The binder covers a long loop of its target, a cupin domain-containing protein from Bacteroidota, and reaches the strands beside it. The loop mixes hydrophobic side chains with acidic ones, and the strands add aromatic rings. The binder is a nanobody of 124 residues, numbered sequentially rather than by an antibody scheme. All structures and outcomes here are computed: plausible, but untested by experiment.

Target: MVVDEIDLGHESGQPIAPFKGSKFIVYPNQTSPLDIHDVKECWFIAAGSGIVTCNGATEKAVNPGDVLFFNSQQSHQVFNNGPENLLVFSVWWK

Starting nanobody: EVQLVESGGGLVRAGGSLRLSCAASLRGLNLDNVILGWFRQDPGKEREFVAAITYNGGETSYPDSVKGRFTISKDNARNAVYLQMNNLKPEDTAVYYCAVKESRLNYPGDFEYWGQGTQVTVSS

Backbone model:
Amino acid sequence: MVVDEIDLGHESGQPIAPFKGSKFIVYPNQTSPLDIHDVKECWFIAAGSGIVTCNGATEKAVNPGDVLFFNSQQSHQVFNNGPENLLVFSVWWK
Amino acid sequence: EVQLVESGGGLVRAGGSLRLSCAASLRGLNLDNVILGWFRQDPGKEREFVAAITYNGGETSYPDSVKGRFTISKDNARNAVYLQMNNLKPEDTAVYYCAVKESRLNYPGDFEYWGQGTQVTVSS
Repeated sequence: MVVDEIDLGHESGQPIAPFKGSKFIVYPNQTSPLDIHDVKECWFIAAGSGIVTCNGATEKAVNPGDVLFFNSQQSHQVFNNGPENLLVFSVWWK
Repeated sequence: EVQLVESGGGLVRAGGSLRLSCAASLRGLNLDNVILGWFRQDPGKEREFVAAITYNGGETSYPDSVKGRFTISKDNARNAVYLQMNNLKPEDTAVYYCAVKESRLNYPGDFEYWGQGTQVTVSS
């Protein structure tokens, strides 16, 4: 799995947005690596389906159009249990 | 400086076991936010997540393909990370990499530090 940071633009050498954005794909029957970080993060499910695990215990099914929020230091990962690529866009901020 | 050196790979018959070791020098990292992991890769394919453990708290994570068969562990006093692989299958054949994510920048992303890999081959 590769995380692609999205160019949200700059003005006079400074970022325009007060947040960062990225996207990634989880292929069928794969699980994203466990992640944990200080920044807050929202996931927007653009395509596919999966099971998100948060803090090692809470599992939630996700489908296109779903939005998830991960607070600072909440561990998270997703298993693609479907036949299609799981495409996720995220934004994250301090 | 971060250095990761894997060992313990080899040839094993299906149903067998192997234990991989990773000598992990984590000098210079903020250990509060370190994640230690194992990945595997077949030639021409992307690396696949296999196991992770948080340095603090010891939270572990596995994909379904290895859950119940593989166990990650760490020994902080020995600067070591282990992957116990049981009931091995031919599809587990791959180069296995030890990896570390340090959230010094505190943002989402890939693991930053990688070892050179150790080959595991499972014959039927």

The covered loop runs from the target's Thr31 to Val39. The nanobody's framework and CDR2 meet its early part, while CDR1 and CDR3 follow it onward. Each step modifies the incumbent, the best design so far, and is compared with it.

The first step, E59Q in CDR2, is predicted to bind worse. The binder's Glu59 hydrogen-bonds to the target's Ser75 and the backbone of Gly56. Glutamine keeps the shape but loses the charge and swaps an acceptor for a donor, which may suit those partners less. The variant cannot be placed reliably, so that remains an inference.

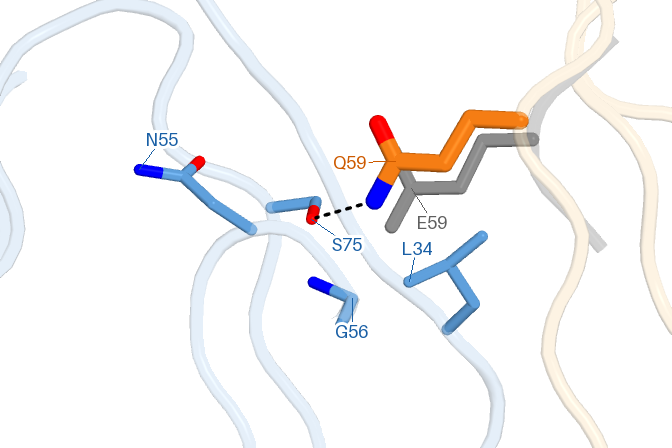
E59Q near the target's Gly56 and Ser75, with the old side chain gray, the new one orange and target residues blue. In every panel, a dashed line is a polar contact in that particular model; the text follows the consensus of the predictions, so the two can differ.

With P108Y in CDR3, predicted binding is also worse. The binder's Pro108 nestles among the target's His37, Val39, Glu41 and Trp92. Tyrosine probably needs more room and removes proline's restraint on the backbone, though no dependable binding mode emerges.

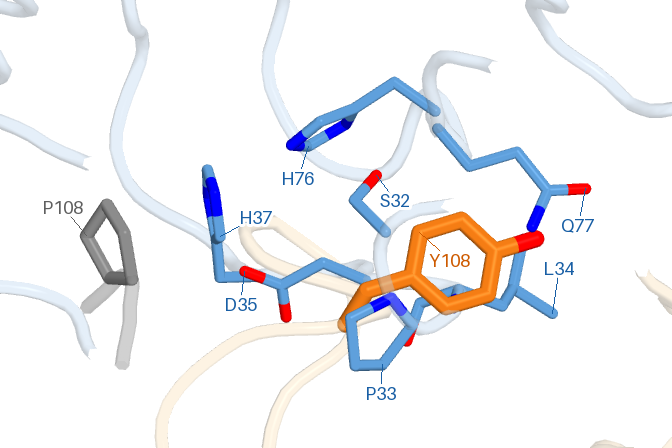
P108Y laid onto the earlier pose, near the target's Pro33, Asp35 and His37.

N33L, I35V and S61R together are predicted to bind worse. In the incumbent, Asn33 hydrogen-bonds to the target's Gln73, Ile35 rests against its Asp35 and Ile36, and Ser61 touches its Leu34 while bonding to Gln77. Lost polarity, a shorter side chain and added bulk are all suspects, and the uncertain placement cannot separate them.

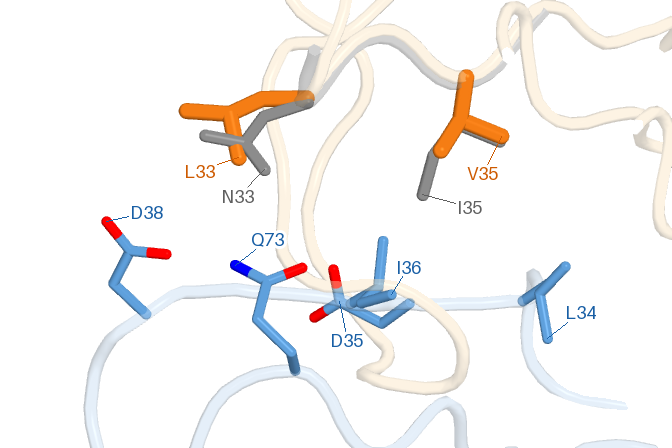
N33L and I35V laid onto the earlier pose, near the target's Asp35, Ile36 and Gln73.

Combining S61T, Y107A and F111H gives worse predicted binding. Threonine retains the hydroxyl at 61 but adds a branch, alanine removes the ring lying against the target's Trp92, and histidine offers its Pro33 a more polar partner. The model settles on no convincing arrangement, and no single substitution can be blamed.

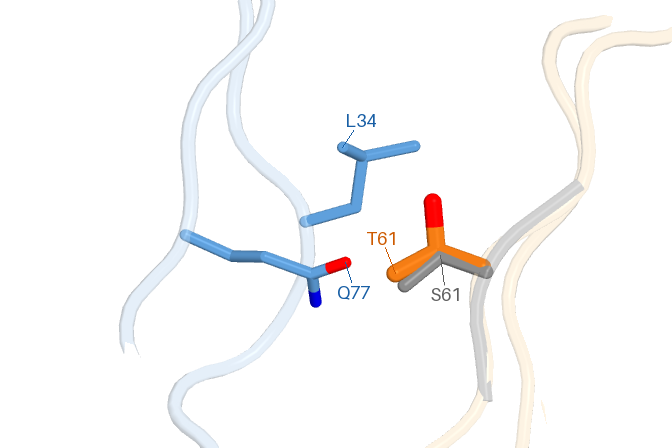
S61T laid onto the earlier pose, beside the target's Leu34 and Gln77.

Y107K is predicted to bind better and becomes the incumbent. The binder gives up tyrosine's contact with the target's Trp92, and the long, positive lysine forms a salt bridge with Glu5. The binder's Glu46 also reaches the target's Val2, its Ser103 meets His37, and its Gly109 backbone bonds to Asp35, while its Asn106 lets go of Asp38. The benefit may lie as much in this resettling as in the charge pair.

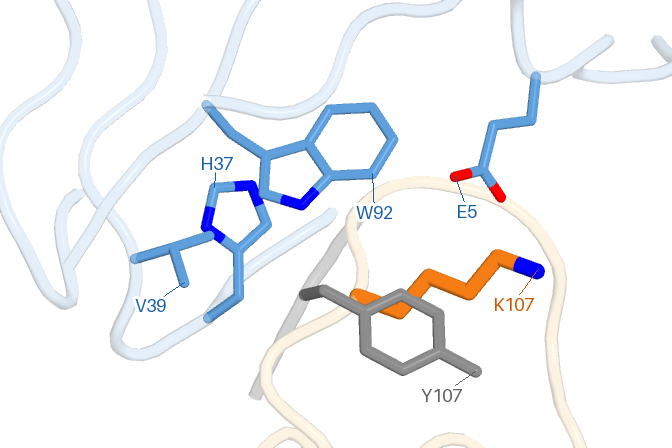
Y107K with the target's Glu5, Val39 and Trp92.

Next come N106H, K107R and D110G, which are expected to bind worse. The binder's His106 loses asparagine's contact with the target's Val39, and Gly110 loses a faint one with Val3. Arg107 stays positive but lies against Trp92 instead of pairing with Glu5. A hydrogen bond from the binder's Ser103 to the target's Ile36 backbone apparently does not compensate.

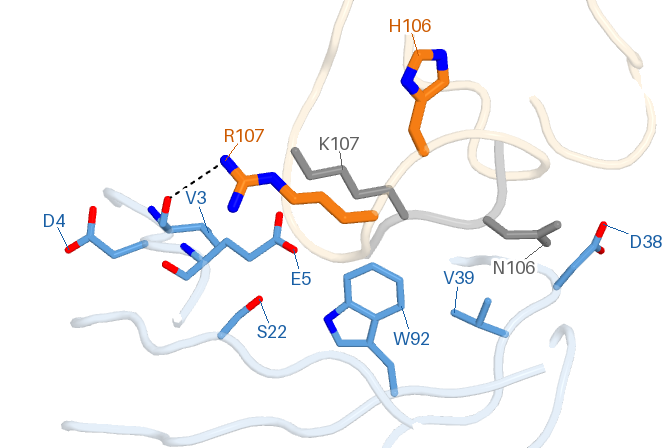
K107R and N106H near the target's Glu5, Val39 and Trp92.

R104K leaves predicted binding about the same, and the incumbent stays. The binder's Arg104 has no persistent partner at this stage, and lysine only grazes the target's Asp38, so little is at stake.

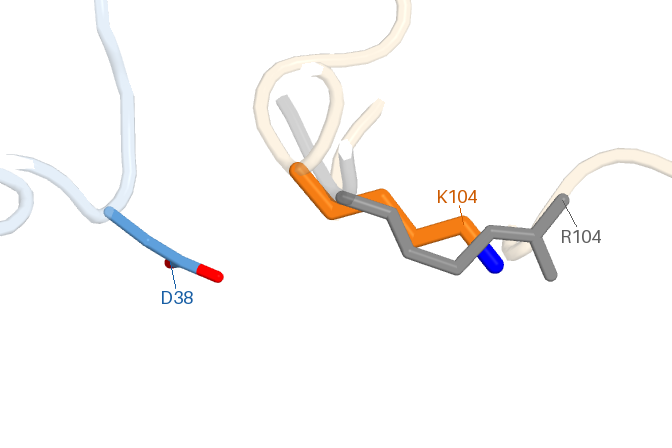
R104K beside the target's Asp38.

The combination of S61D, N106A and D110L is predicted to bind far worse. Aspartate brings a charge to where serine meets the target's hydrophobic Leu34, alanine trims the side chain touching its Val39, and leucine replaces an acid near its Val3. Partly burying a charge could be costly, but the variant has no trustworthy placement and the causes stay entangled.

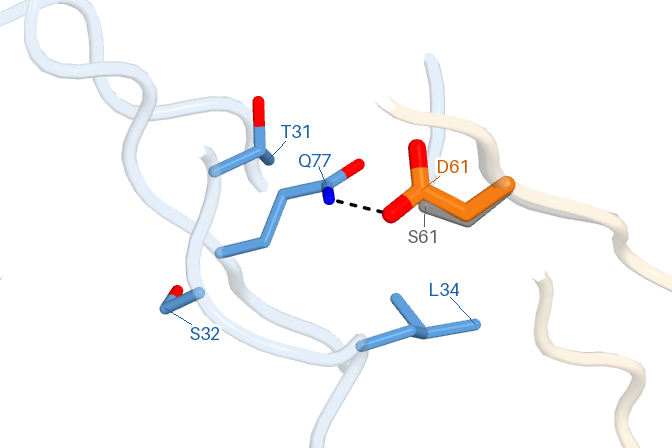
S61D near the target's Leu34 and Gln77.

P108K, too, is predicted to bind far worse. Lysine might seem a match for the target's Glu41, but proline also contacts His37, Val39 and Trp92, and the variant finds no secure position. As with tyrosine, the likely lesson is that this site prefers a compact, rigid ring.

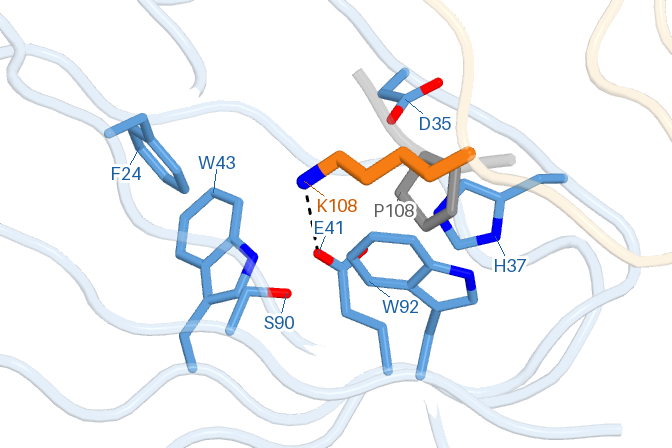
P108K among the target's His37, Glu41 and Trp92.

For S103T, the prediction is far better binding, and it is carried forward. Serine touches the target's Ile36 and His37; threonine keeps Ile36 and bonds through its backbone to Gln73. The binder's Arg104 now forms a salt bridge with the target's Asp38 and its Glu48 meets Gln30, although its Glu59 loses the bond to Gly56. Threonine's branch may steady CDR3, since the contacts alone hardly explain so large a gain.

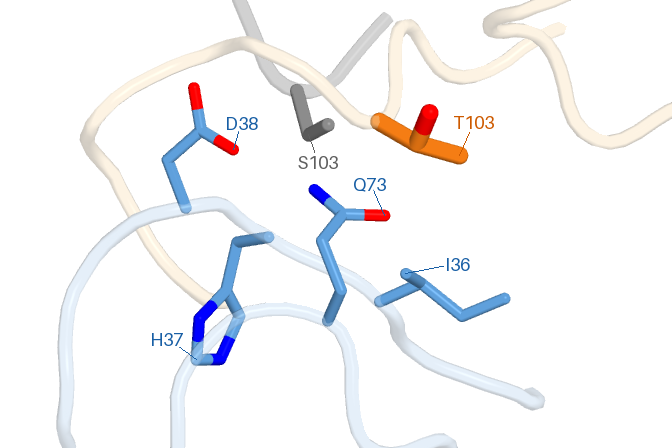
S103T with the target's Ile36, His37 and Gln73.

D110Q is predicted to bind better and joins the incumbent. Aspartate only brushes the target's Val3, whereas the longer, neutral glutamine rests against it. Shedding a negative charge may also help near the target's acidic N-terminal stretch. The binder's Glu46 gains contact with the target's Met1, while its Lys101 sits less snugly against Asp35.

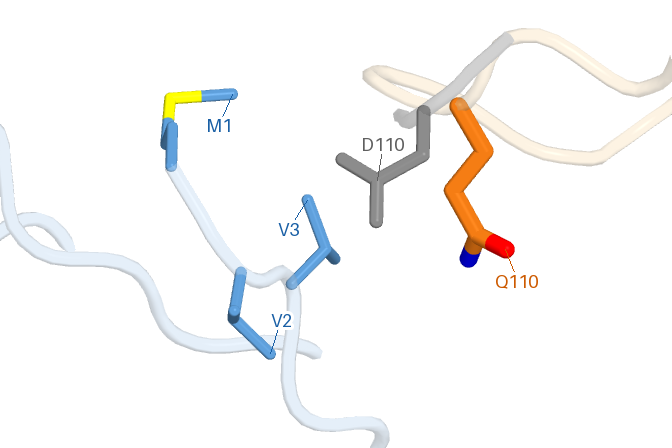
D110Q beside the target's Met1, Val2 and Val3.

R104I makes no real difference to predicted binding and is not kept. Isoleucine still touches the target's Asp38 but loses the salt bridge and the contact with Gln73, while the binder's Lys107 picks up Trp92. The charge pair at 104 therefore seems dispensable.

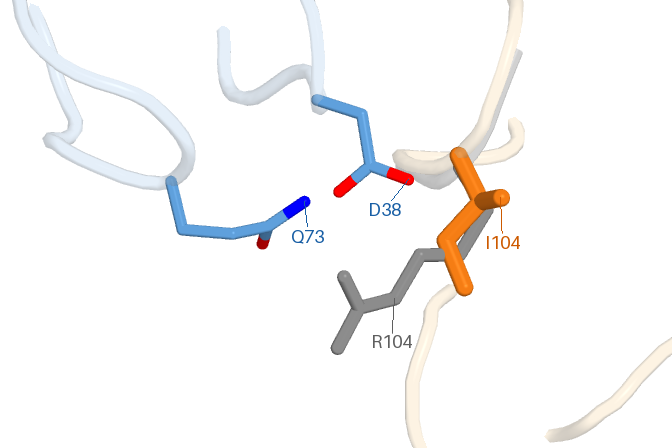
R104I near the target's Asp38 and Gln73.

Predicted binding is worse with I35L in CDR1. Isoleucine lies against the target's Asp35 and Ile36; leucine, the same size but branched farther out, meets Leu34 instead. Farther away, the binder's Glu46 loses its hold on the target's Met1 and Val2, and its Glu48 leaves Gln30. A local change of shape seems to disturb how the whole nanobody sits.

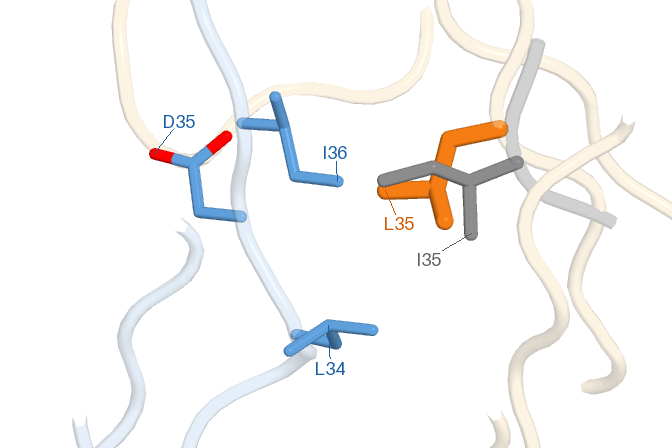
I35L beside the target's Leu34, Asp35 and Ile36.

L105M is predicted to bind about as well as the incumbent, which stays. Both side chains merely skim the target's His37 and Asp38, so their shape probably matters little. The binder's Glu46 loses contact with the target's Met1 at no evident cost.

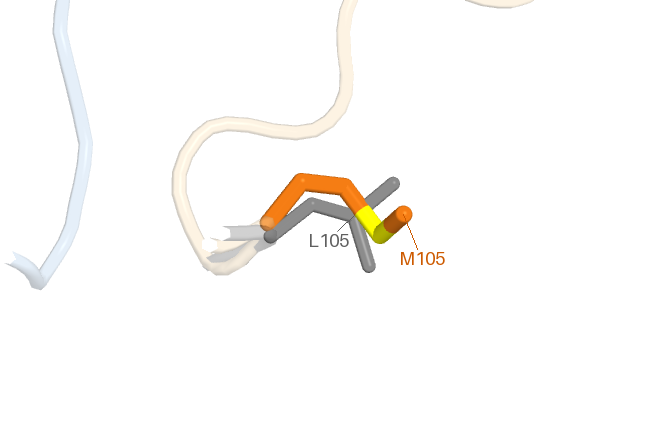
L105M, with no target residue close enough to be drawn.

R104K, F111Y and E112D together are predicted to bind better, and all are carried forward. The binder's Lys104 keeps the salt bridge with the target's Asp38 but loses Gln73, and position 112 has no lasting partner either way. Tyr111 preserves the ring contact with the target's Pro33 and adds a hydrogen bond to the Leu34 backbone, an attractive explanation that is not tested alone. The binder's Ile35 also gains the target's Leu34, while its Lys107 parts from Glu5.

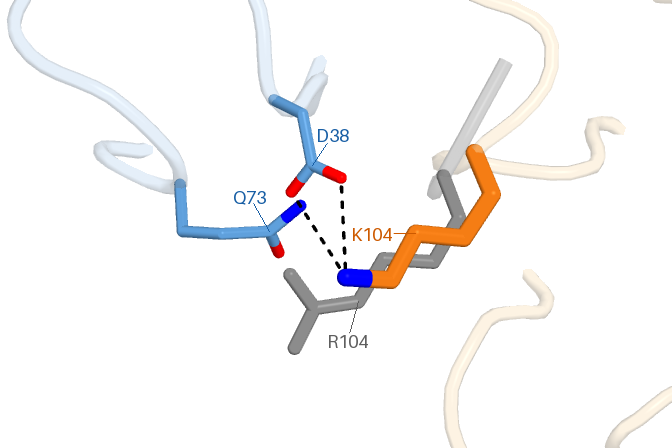
R104K with the target's Asp38 and Gln73.

The reversal K104R leaves predicted binding essentially unchanged, so lysine remains. Either side chain touches the target's Asp38 and forms the salt bridge. This suggests that the preceding gain comes from F111Y, E112D or both.

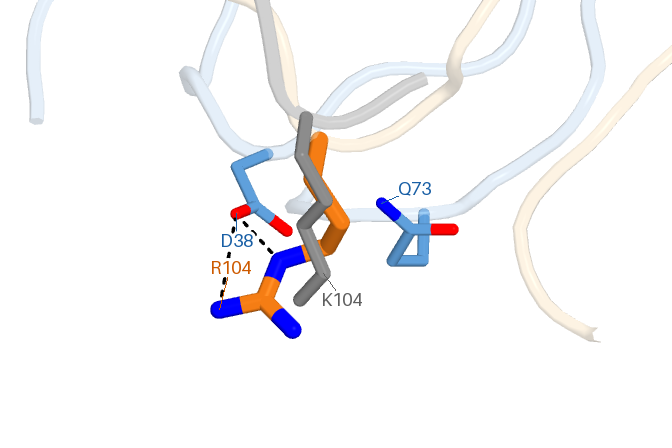
K104R with the target's Asp38 and Gln73.

With I35V, K104R and P108I, the nanobody is predicted to bind far worse. It shifts on the target: Val35 only skims the target's Leu34, Asp35 and Ile36, Arg104 leaves Asp38, and Ile108 keeps Trp92 and meets Val3 but loses His37, Val39 and Glu41. The binder's Phe39 and Glu46 come away from the target's Pro33 and N-terminus. Its Asn30 and Asp32 find new hydrogen bonds, but Asp32 sits near the like-charged Asp38 of the target. Since K104R alone is neutral, suspicion falls on the other substitutions.

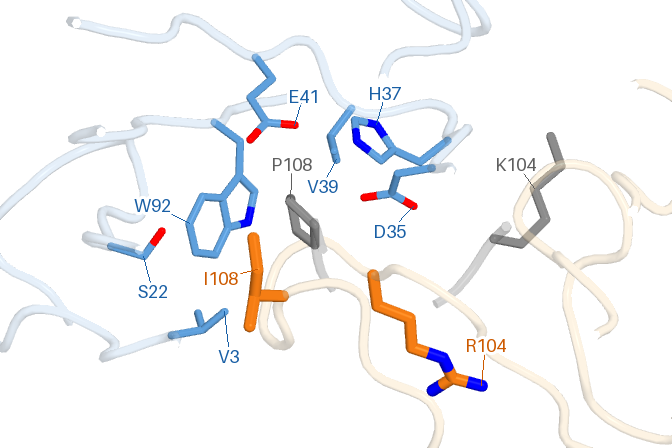
P108I and K104R near the target's His37, Val39, Glu41 and Trp92.

The best design overall carries S103T, R104K, Y107K, D110Q, F111Y and E112D, all in CDR3. It is predicted to bind far better than the starting nanobody, with a confidently modelled interface.

Final nanobody: EVQLVESGGGLVRAGGSLRLSCAASLRGLNLDNVILGWFRQDPGKEREFVAAITYNGGETSYPDSVKGRFTISKDNARNAVYLQMNNLKPEDTAVYYCAVKETKLNKPGQYDYWGQGTQVTVSS

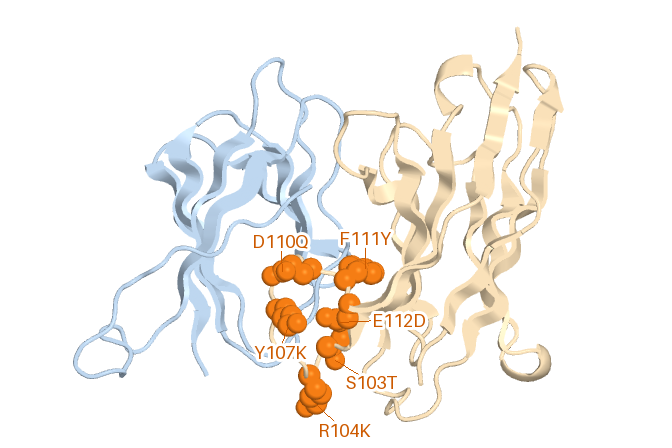
The final complex, with the target pale blue, the binder pale orange and side chains that differ from the start as orange spheres.

The predictions favor a binder that follows the target's loop closely. Its Pro33 takes aromatic partners, the binder's Phe39, Phe49 and Tyr111, the last also bonding to the Leu34 backbone. Around the target's Leu34 to Ile36, the favored residues are the branched Ile35 and Thr103, the small Ala52 and Ser61, and Lys101 paired with Asp35. The site between the target's His37, Val39, Glu41 and Trp92 suits Pro108, with Asn106 bonding to the backbone nearby. At the edges, the binder's Glu59 bonds to the target's Ser75, while its Glu46 and neutral Gln110 engage the N-terminus. Lysine is preferred to tyrosine at 107, although its salt bridge does not persist, and positions 104 and 105 tolerate the alternatives tried alone.

In these models, the changes to avoid are replacing the binder's Pro108, reshaping its Ile35 and turning its Glu59 into an amide. Substitutions at 61 and 106 also warrant caution, though they appear only in combination with others.